An arginine on a strand of dehydrogenase/reductase SDR family member 6 marked this site, with valines nearby and an aspartate on an adjacent helix. The binder was a nanobody. All structures and outcomes here were computed, with binding judged from predicted interfaces rather than measured.

Target: MASPTGRLSGKRCMVTAAAQGIGRATVEAFLREGAALVVAVDINAEKLNELTSDRVVRRVLDVRDGEGIKALAMDHPDIDVLFNCAG

Starting nanobody: QVQLVESGGGLVQAGGSLRLSCAASGRTFSTYNMGWFRQAPGKEREFVAVVQSYNGKTDYAHSVKGRFTISRDNAKNTVYLQMNSLKPEDTAVYYCAVILDVLNYNPVRYWGQGTQVTVSS

Modelled complex:
């Protein structure tokens, strides 16, 4: 049973394919569990923009592109938790 | 890391124009929303303009809209700010910025060193 005070308190998280489906649900769960930051990555800017929390960083990128993956790694070096939903 | 180097600042009379350039290092430039911020003495650094990576859409602070134009050249890893109809209140250090978030421009990931723009009356 999840802790009511949040299991991810203070954690910096990244979720790929984050705009909808399982990825989006994961972003929302991470926020509820107290994540300090969630980097939400998807190619779909319009759907990402529905994630309006000030603890979300919305990155419009194609994670199948090697340069996109390199940018994510360089730009967000302090990720504690990665949920890779892209497949 | 990404290095940002601004150029084109200087002293100009009110009503004049300047063009700022910002060269970025690395191969990831095309993935970044690129922006300009400015800071006048004794004031907070404030947003000026952004150009989005994914669609090229631009946005501007109200105080500069219609006078300033942001543009980018991905082949040269460069973002520009064309500043027309300059006013003394545009006097500030101008900073090039990488903005990662689509909605929120305040969390800047990489800053340039800044270039001084001084507009005399």

Numbering runs sequentially along each chain, with no antibody scheme. In the starting model, binder D101 in CDR3 formed a salt bridge with that arginine, target R58, and hydrogen-bonded to its backbone, as did the backbone of binder V102. Binder Y32, L100, R109 and Y110 gathered around the aspartate, target D75.

## Mutant 1: S53G

S53G in CDR2 gave a predicted loss against the starting design. Neither residue held a lasting contact with the target, so the contacts offered no explanation, though glycine may have loosened the loop.

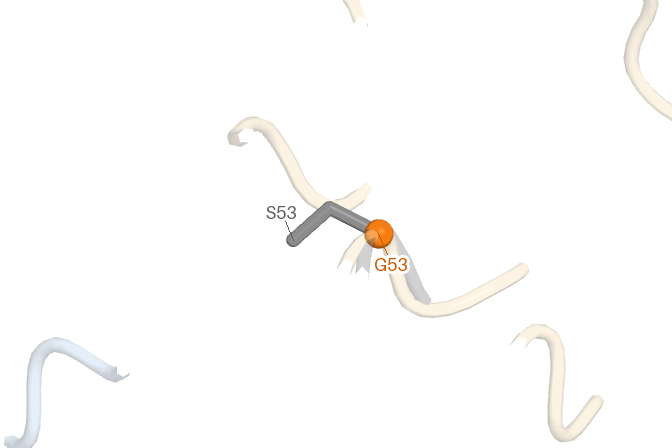
S53G, with the old side chain gray and the new orange; target residues, blue in close-ups, are too distant to appear here. The close-ups each come from a single predicted structure, whose polar contacts are dashed; the text follows the consensus of the predictions, so the two can differ.

## Mutant 2: Y54L, V102T, Y110N

Combining Y54L, V102T and Y110N caused a large predicted loss. Binder L54 rested against target I43 and V60 instead of A45 and V60, and binder T102 added a hydrogen bond to target N49. Binder N110 gave up the tyrosine's hydrogen bond and packing with target D75, a plausible cost, but no substitution was isolated.

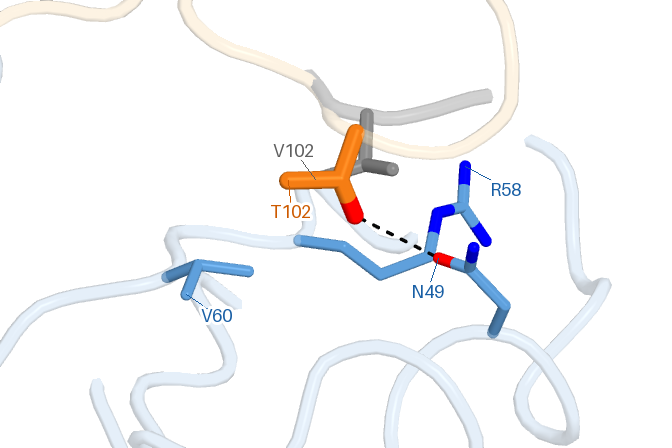
V102T beside target N49, R58 and V60.

## Mutant 3: D101V

D101V brought a large predicted loss, and the nanobody could no longer be placed reliably. A valine side chain can neither pair with the charge of target R58 nor hydrogen-bond to its backbone, which suggested that these interactions anchored CDR3.

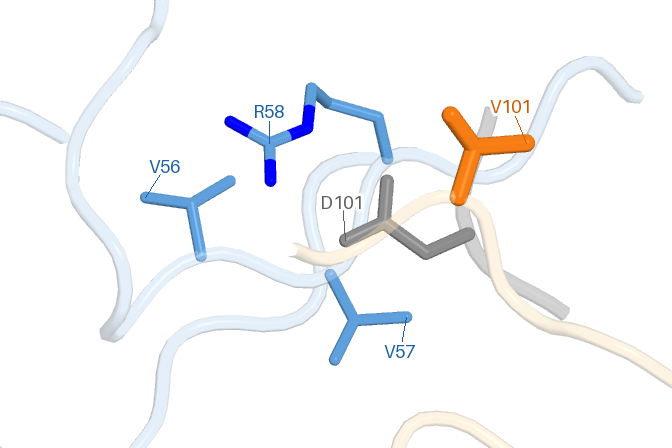
D101V overlaid on the earlier pose, with target V56, V57 and R58.

## Mutant 4: Y54W

With Y54W came a predicted loss. Both rings lay against target A45 and V60, so the contacts did not explain it; perhaps the larger indole fitted this small hydrophobic patch less comfortably.

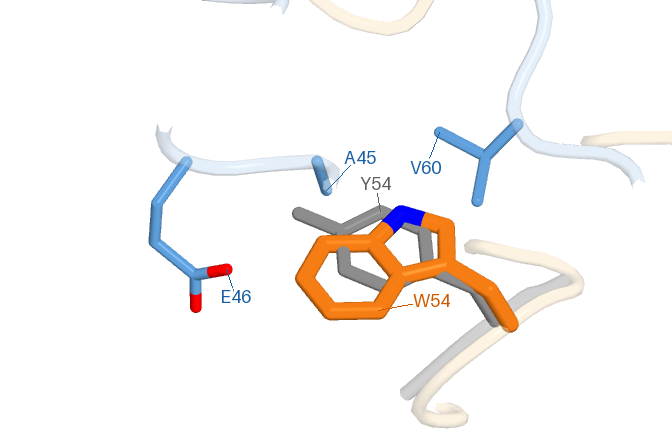
Y54W near target A45, E46 and V60.

## Mutant 5: V102I

V102I produced a predicted gain and became the best design so far. Isoleucine kept the backbone hydrogen bond to target R58 and the packing against R58 and V60, while also reaching A45 and N49 on a target helix. Its extra carbon probably filled space between strand and helix, while preserving the beta-branching that suits an extended backbone.

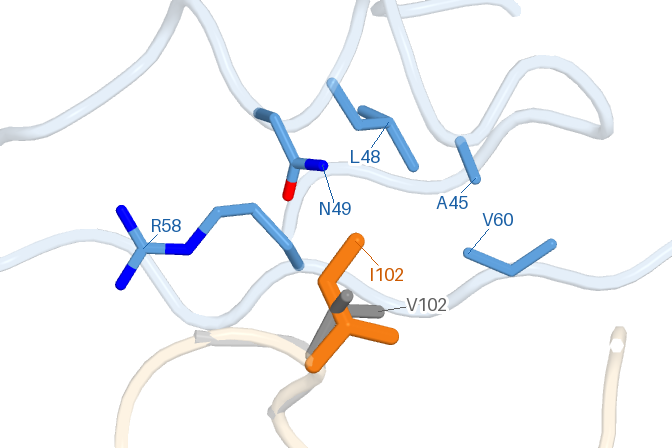
V102I among target A45, L48, N49, R58 and V60.

## Mutant 6: T28Y, D101Q, R109I

Adding T28Y, D101Q and R109I to the V102I design led to a large predicted loss, with no dependable binding geometry. The substitutions put a bulky ring where threonine had met target K70, A71 and M74, neutralized the partner of target R58, and removed the side chain bonded to the target's M74 and D75 backbone. Their shares could not be separated.

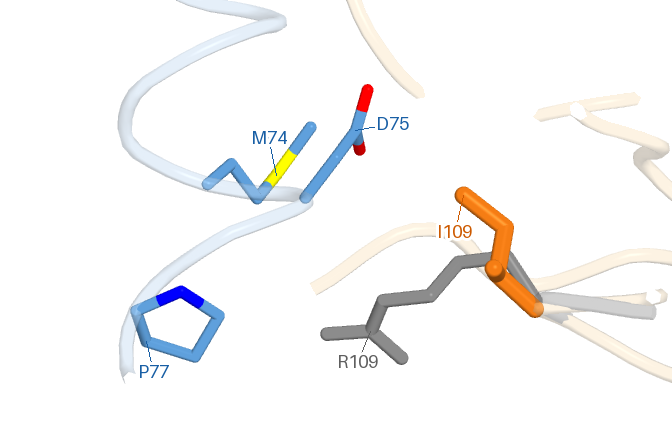
R109I overlaid on the earlier pose, with target M74, D75 and P77.

## Mutant 7: R27L

R27L in CDR1 resulted in a predicted loss. The arginine had formed a salt bridge with target E67, despite sitting near the positive target K70, whereas leucine only grazed target M74. A new hydrogen bond from binder T28 to target E67 apparently did not compensate.

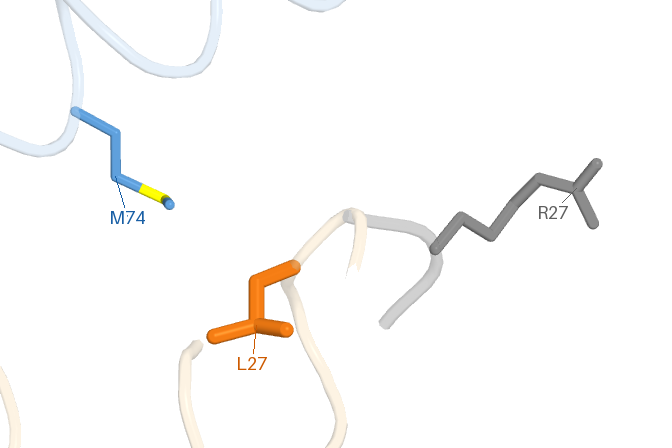
R27L near target M74, with the old binder overlaid on the new pose.

## Mutant 8: R109I

On its own, R109I gave a large predicted loss. Isoleucine still touched target D75 but could not reproduce arginine's hydrogen bonds to the backbone of target M74 and D75, and binder V2 also left M74. This end of the helix seemed to need a hydrogen-bond donor as well as packing.

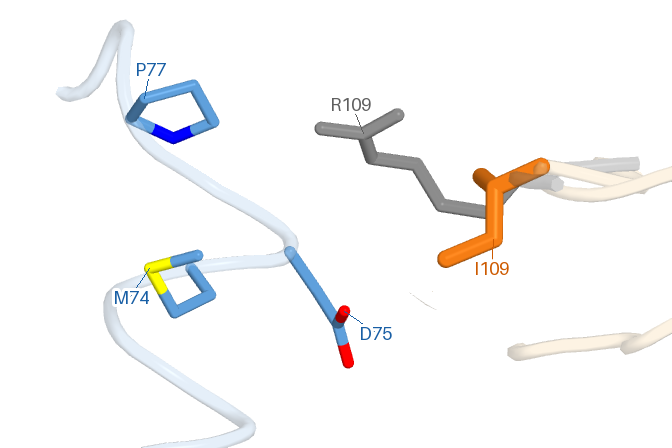
R109I beside target M74, D75 and P77.

## Mutant 9: R27M, Y32M, R109G

R27M, Y32M and R109G together meant a large predicted loss and an uncertain placement. They removed the charge paired with target E67, the hydroxyl bonded to target D75 and the arginine holding the helix backbone. Given mutant 8, losing binder R109 might have been enough.

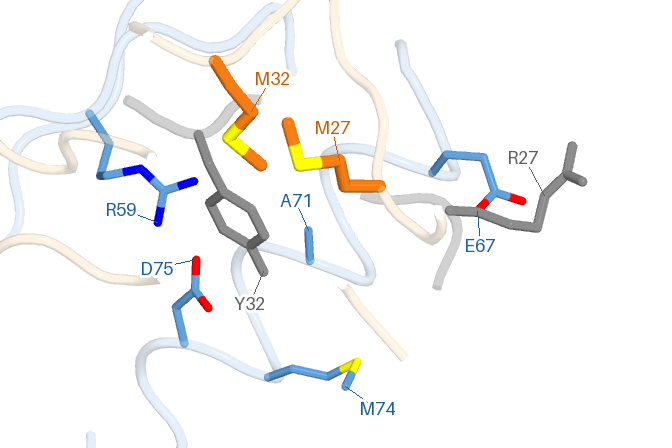
Y32M and R27M with target R59, E67, A71, M74 and D75.

## Mutant 10: L100I

L100I in CDR3 led to a large predicted loss. Leucine had spanned target R59 and D75, while isoleucine met V57 and R59, and neighboring binder D101 lost its hydrogen bond to the target R58 backbone. Branching closer to the main chain may have displaced the loop, even with an unchanged side-chain volume.

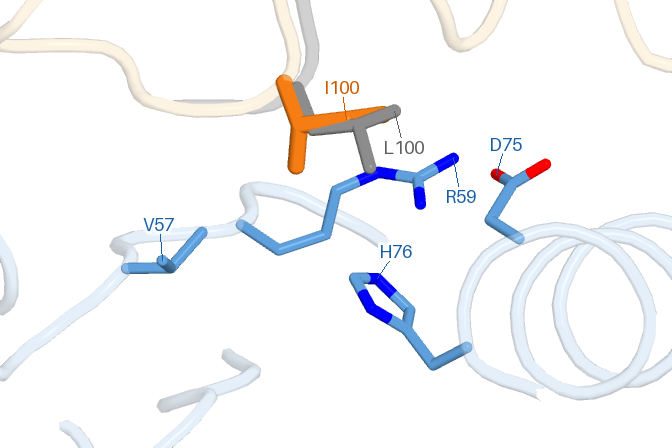
L100I among target V57, R59, D75 and H76.

## Mutant 11: Y54F, L100A, Y110W

For Y54F, L100A and Y110W, the result was a large predicted loss without a trustworthy complex. Alanine probably left a gap between target R59 and D75, and tryptophan may have crowded the area, but neither idea was tested separately.

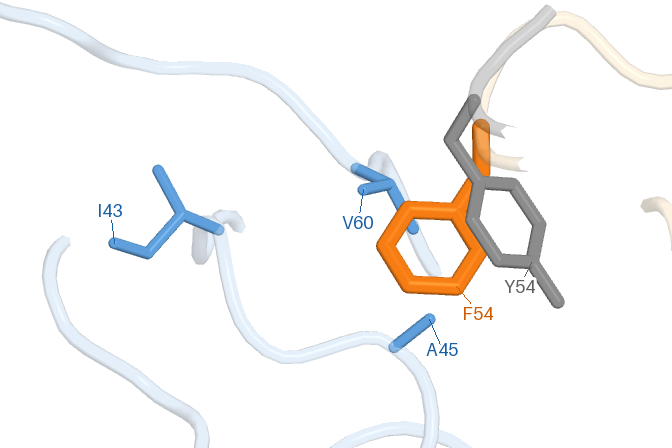
Y54F overlaid on the earlier pose, with target I43, A45 and V60.

## Mutant 12: L103I, N106R, P107V

L103I, N106R and P107V yielded a predicted gain and joined V102I in the best design so far. Binder I103 kept leucine's contacts with target N49 and R58, binder R106 found no stable partner, and binder V107 newly reached target V57. That hydrophobic contact might have helped, though credit belonged to the set. The gain came even though binder R27 moved away from target E67 and K70.

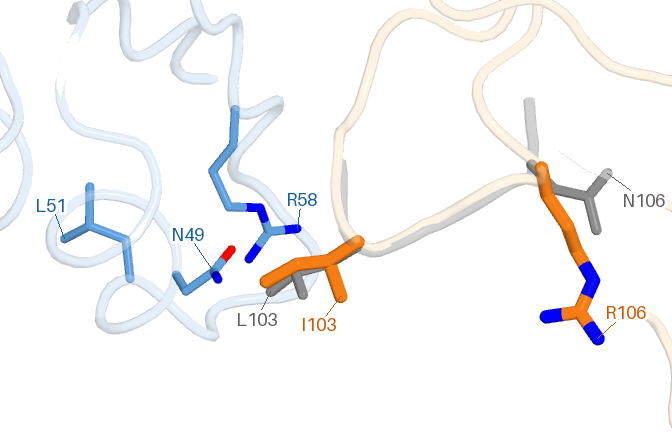
L103I and N106R with target N49, L51 and R58.

## Mutant 13: T28E, T31R, D101E

Introducing T28E, T31R and D101E caused a large predicted loss. Binder R31 gained a salt bridge with target D65, but binder E28 sat near the similarly charged target E67. Binder E101 retained aspartate's interactions, yet binder I102 lost its backbone hydrogen bond to target R58. Repulsion, or a longer acid shifting the loop, could have been responsible.

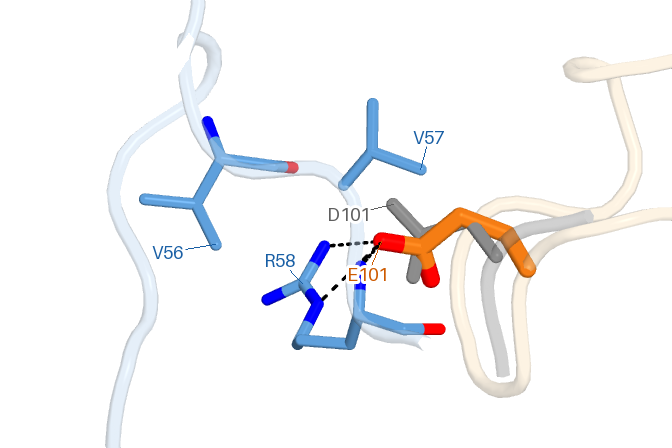
D101E beside target V56, V57 and R58.

## Mutant 14: L100F, N104D, V107K

L100F, N104D and V107K amounted to a predicted loss. Binder F100 extended its packing to target V57 and H76, while binder D104, like the asparagine, merely brushed target R58. Binder K107 bonded to the backbone of target D54 and V56 but brought positive charge near R58. That repulsion, or binder R109 losing its hydrogen bond to target M74, may have outweighed the additions.

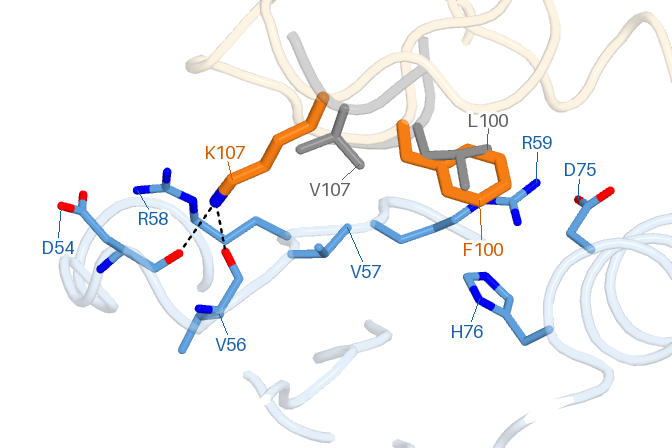
L100F and V107K with target D54, V56, V57, R58, R59, D75 and H76.

## Mutant 15: N55D

N55D left predicted binding essentially unchanged and was not kept. Neither side chain engaged the target consistently, so the new charge in CDR2 presumably had little to act on.

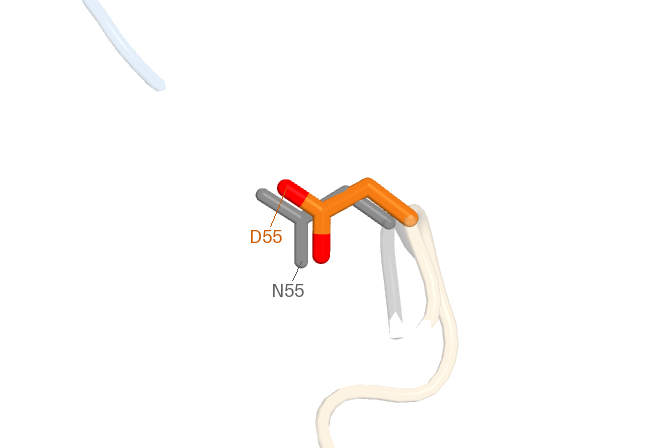
N55D, with no target residue near enough to draw.

## Mutant 16: N33P

N33P in CDR1 delivered a predicted gain and was carried into the best design so far. Neither residue made lasting target contact, but binder R27 and R109 now formed salt bridges with target D75, and R27 lay against target M74. Some contacts disappeared, including binder V107 with target V57 and binder R109 with the D75 backbone. Proline restricts the main chain, so it may have acted indirectly by shaping CDR1.

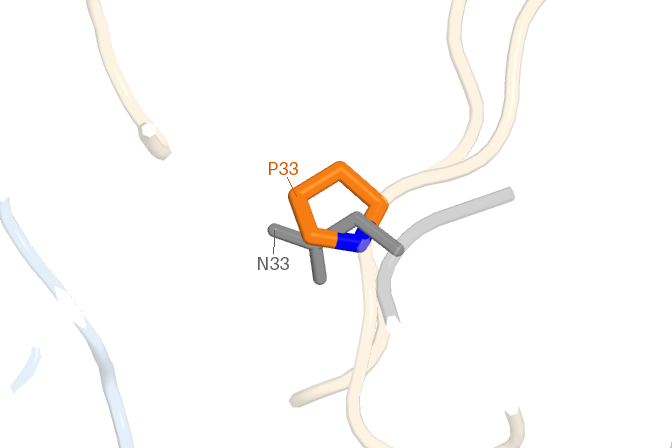
N33P, with no target residue within drawing range.

## Mutant 17: Y54F

Y54F made no appreciable predicted difference, and tyrosine stayed. Phenylalanine covered the same target A45 and V60, suggesting that the hydroxyl contributed little.

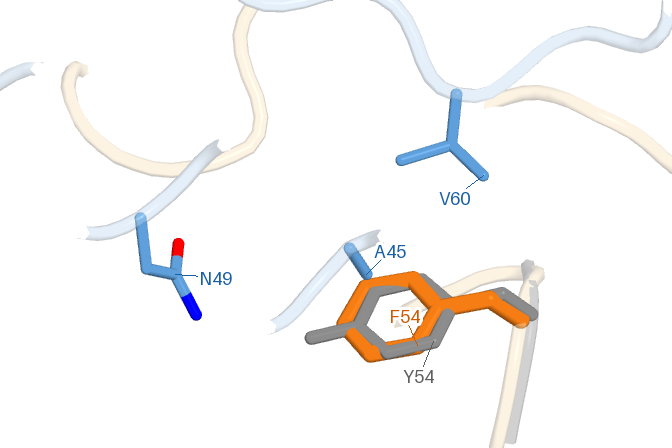
Y54F near target A45, N49 and V60.

## Mutant 18: G56D

G56D was neutral in the prediction and was not adopted. This CDR2 position had no persistent target contact as either glycine or aspartate.

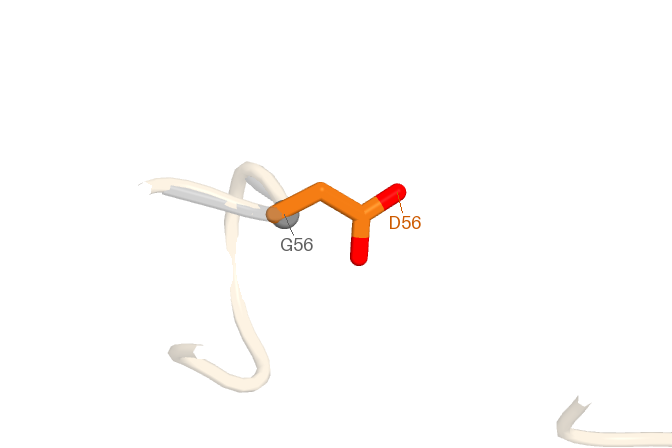
G56D, with no target residue close enough to show.

## What the predictions favored

The best design overall was mutant 16, carrying N33P, V102I, L103I, N106R and P107V. It showed a large predicted gain over the start and a confidently modelled interface.

Final nanobody: QVQLVESGGGLVQAGGSLRLSCAASGRTFSTYPMGWFRQAPGKEREFVAVVQSYNGKTDYAHSVKGRFTISRDNAKNTVYLQMNSLKPEDTAVYYCAVILDIINYRVVRYWGQGTQVTVSS

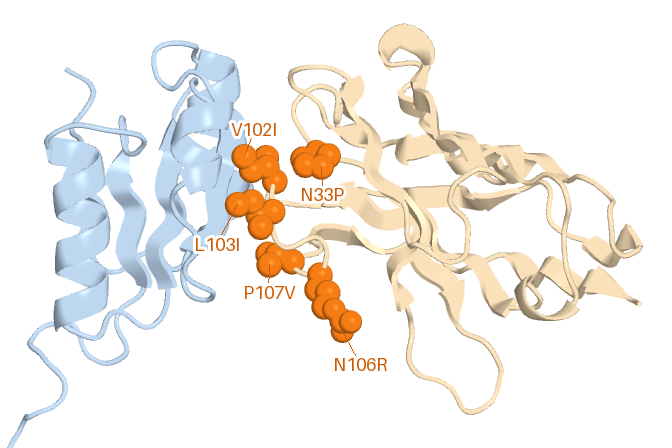
The final complex, with the target pale blue, the binder pale orange and side chains that differ from the start as orange spheres.

Along the target strand, the predictions favored aspartate at binder 101 to pair with target R58, leucine at binder 100 to span target R59 and D75, and isoleucine at binder 102 to hold the backbone pairing while reaching target A45. An aliphatic residue at binder 103 covered target N49 and R58, and either tyrosine or phenylalanine at binder 54 suited target A45 and V60.

Around target M74 and D75, they favored hydrogen-bond donors and positive charge: binder R109 most clearly, along with R27 and Y32, although the tyrosine was never changed alone. Proline at binder 33 helped without a direct contact.

They disfavored aliphatic replacements for binder R27, D101 or R109, isoleucine at 100, tryptophan at 54 and glycine at 53. Like charges beside target E67 or R58 also looked worth avoiding, though that evidence came only from combined substitutions.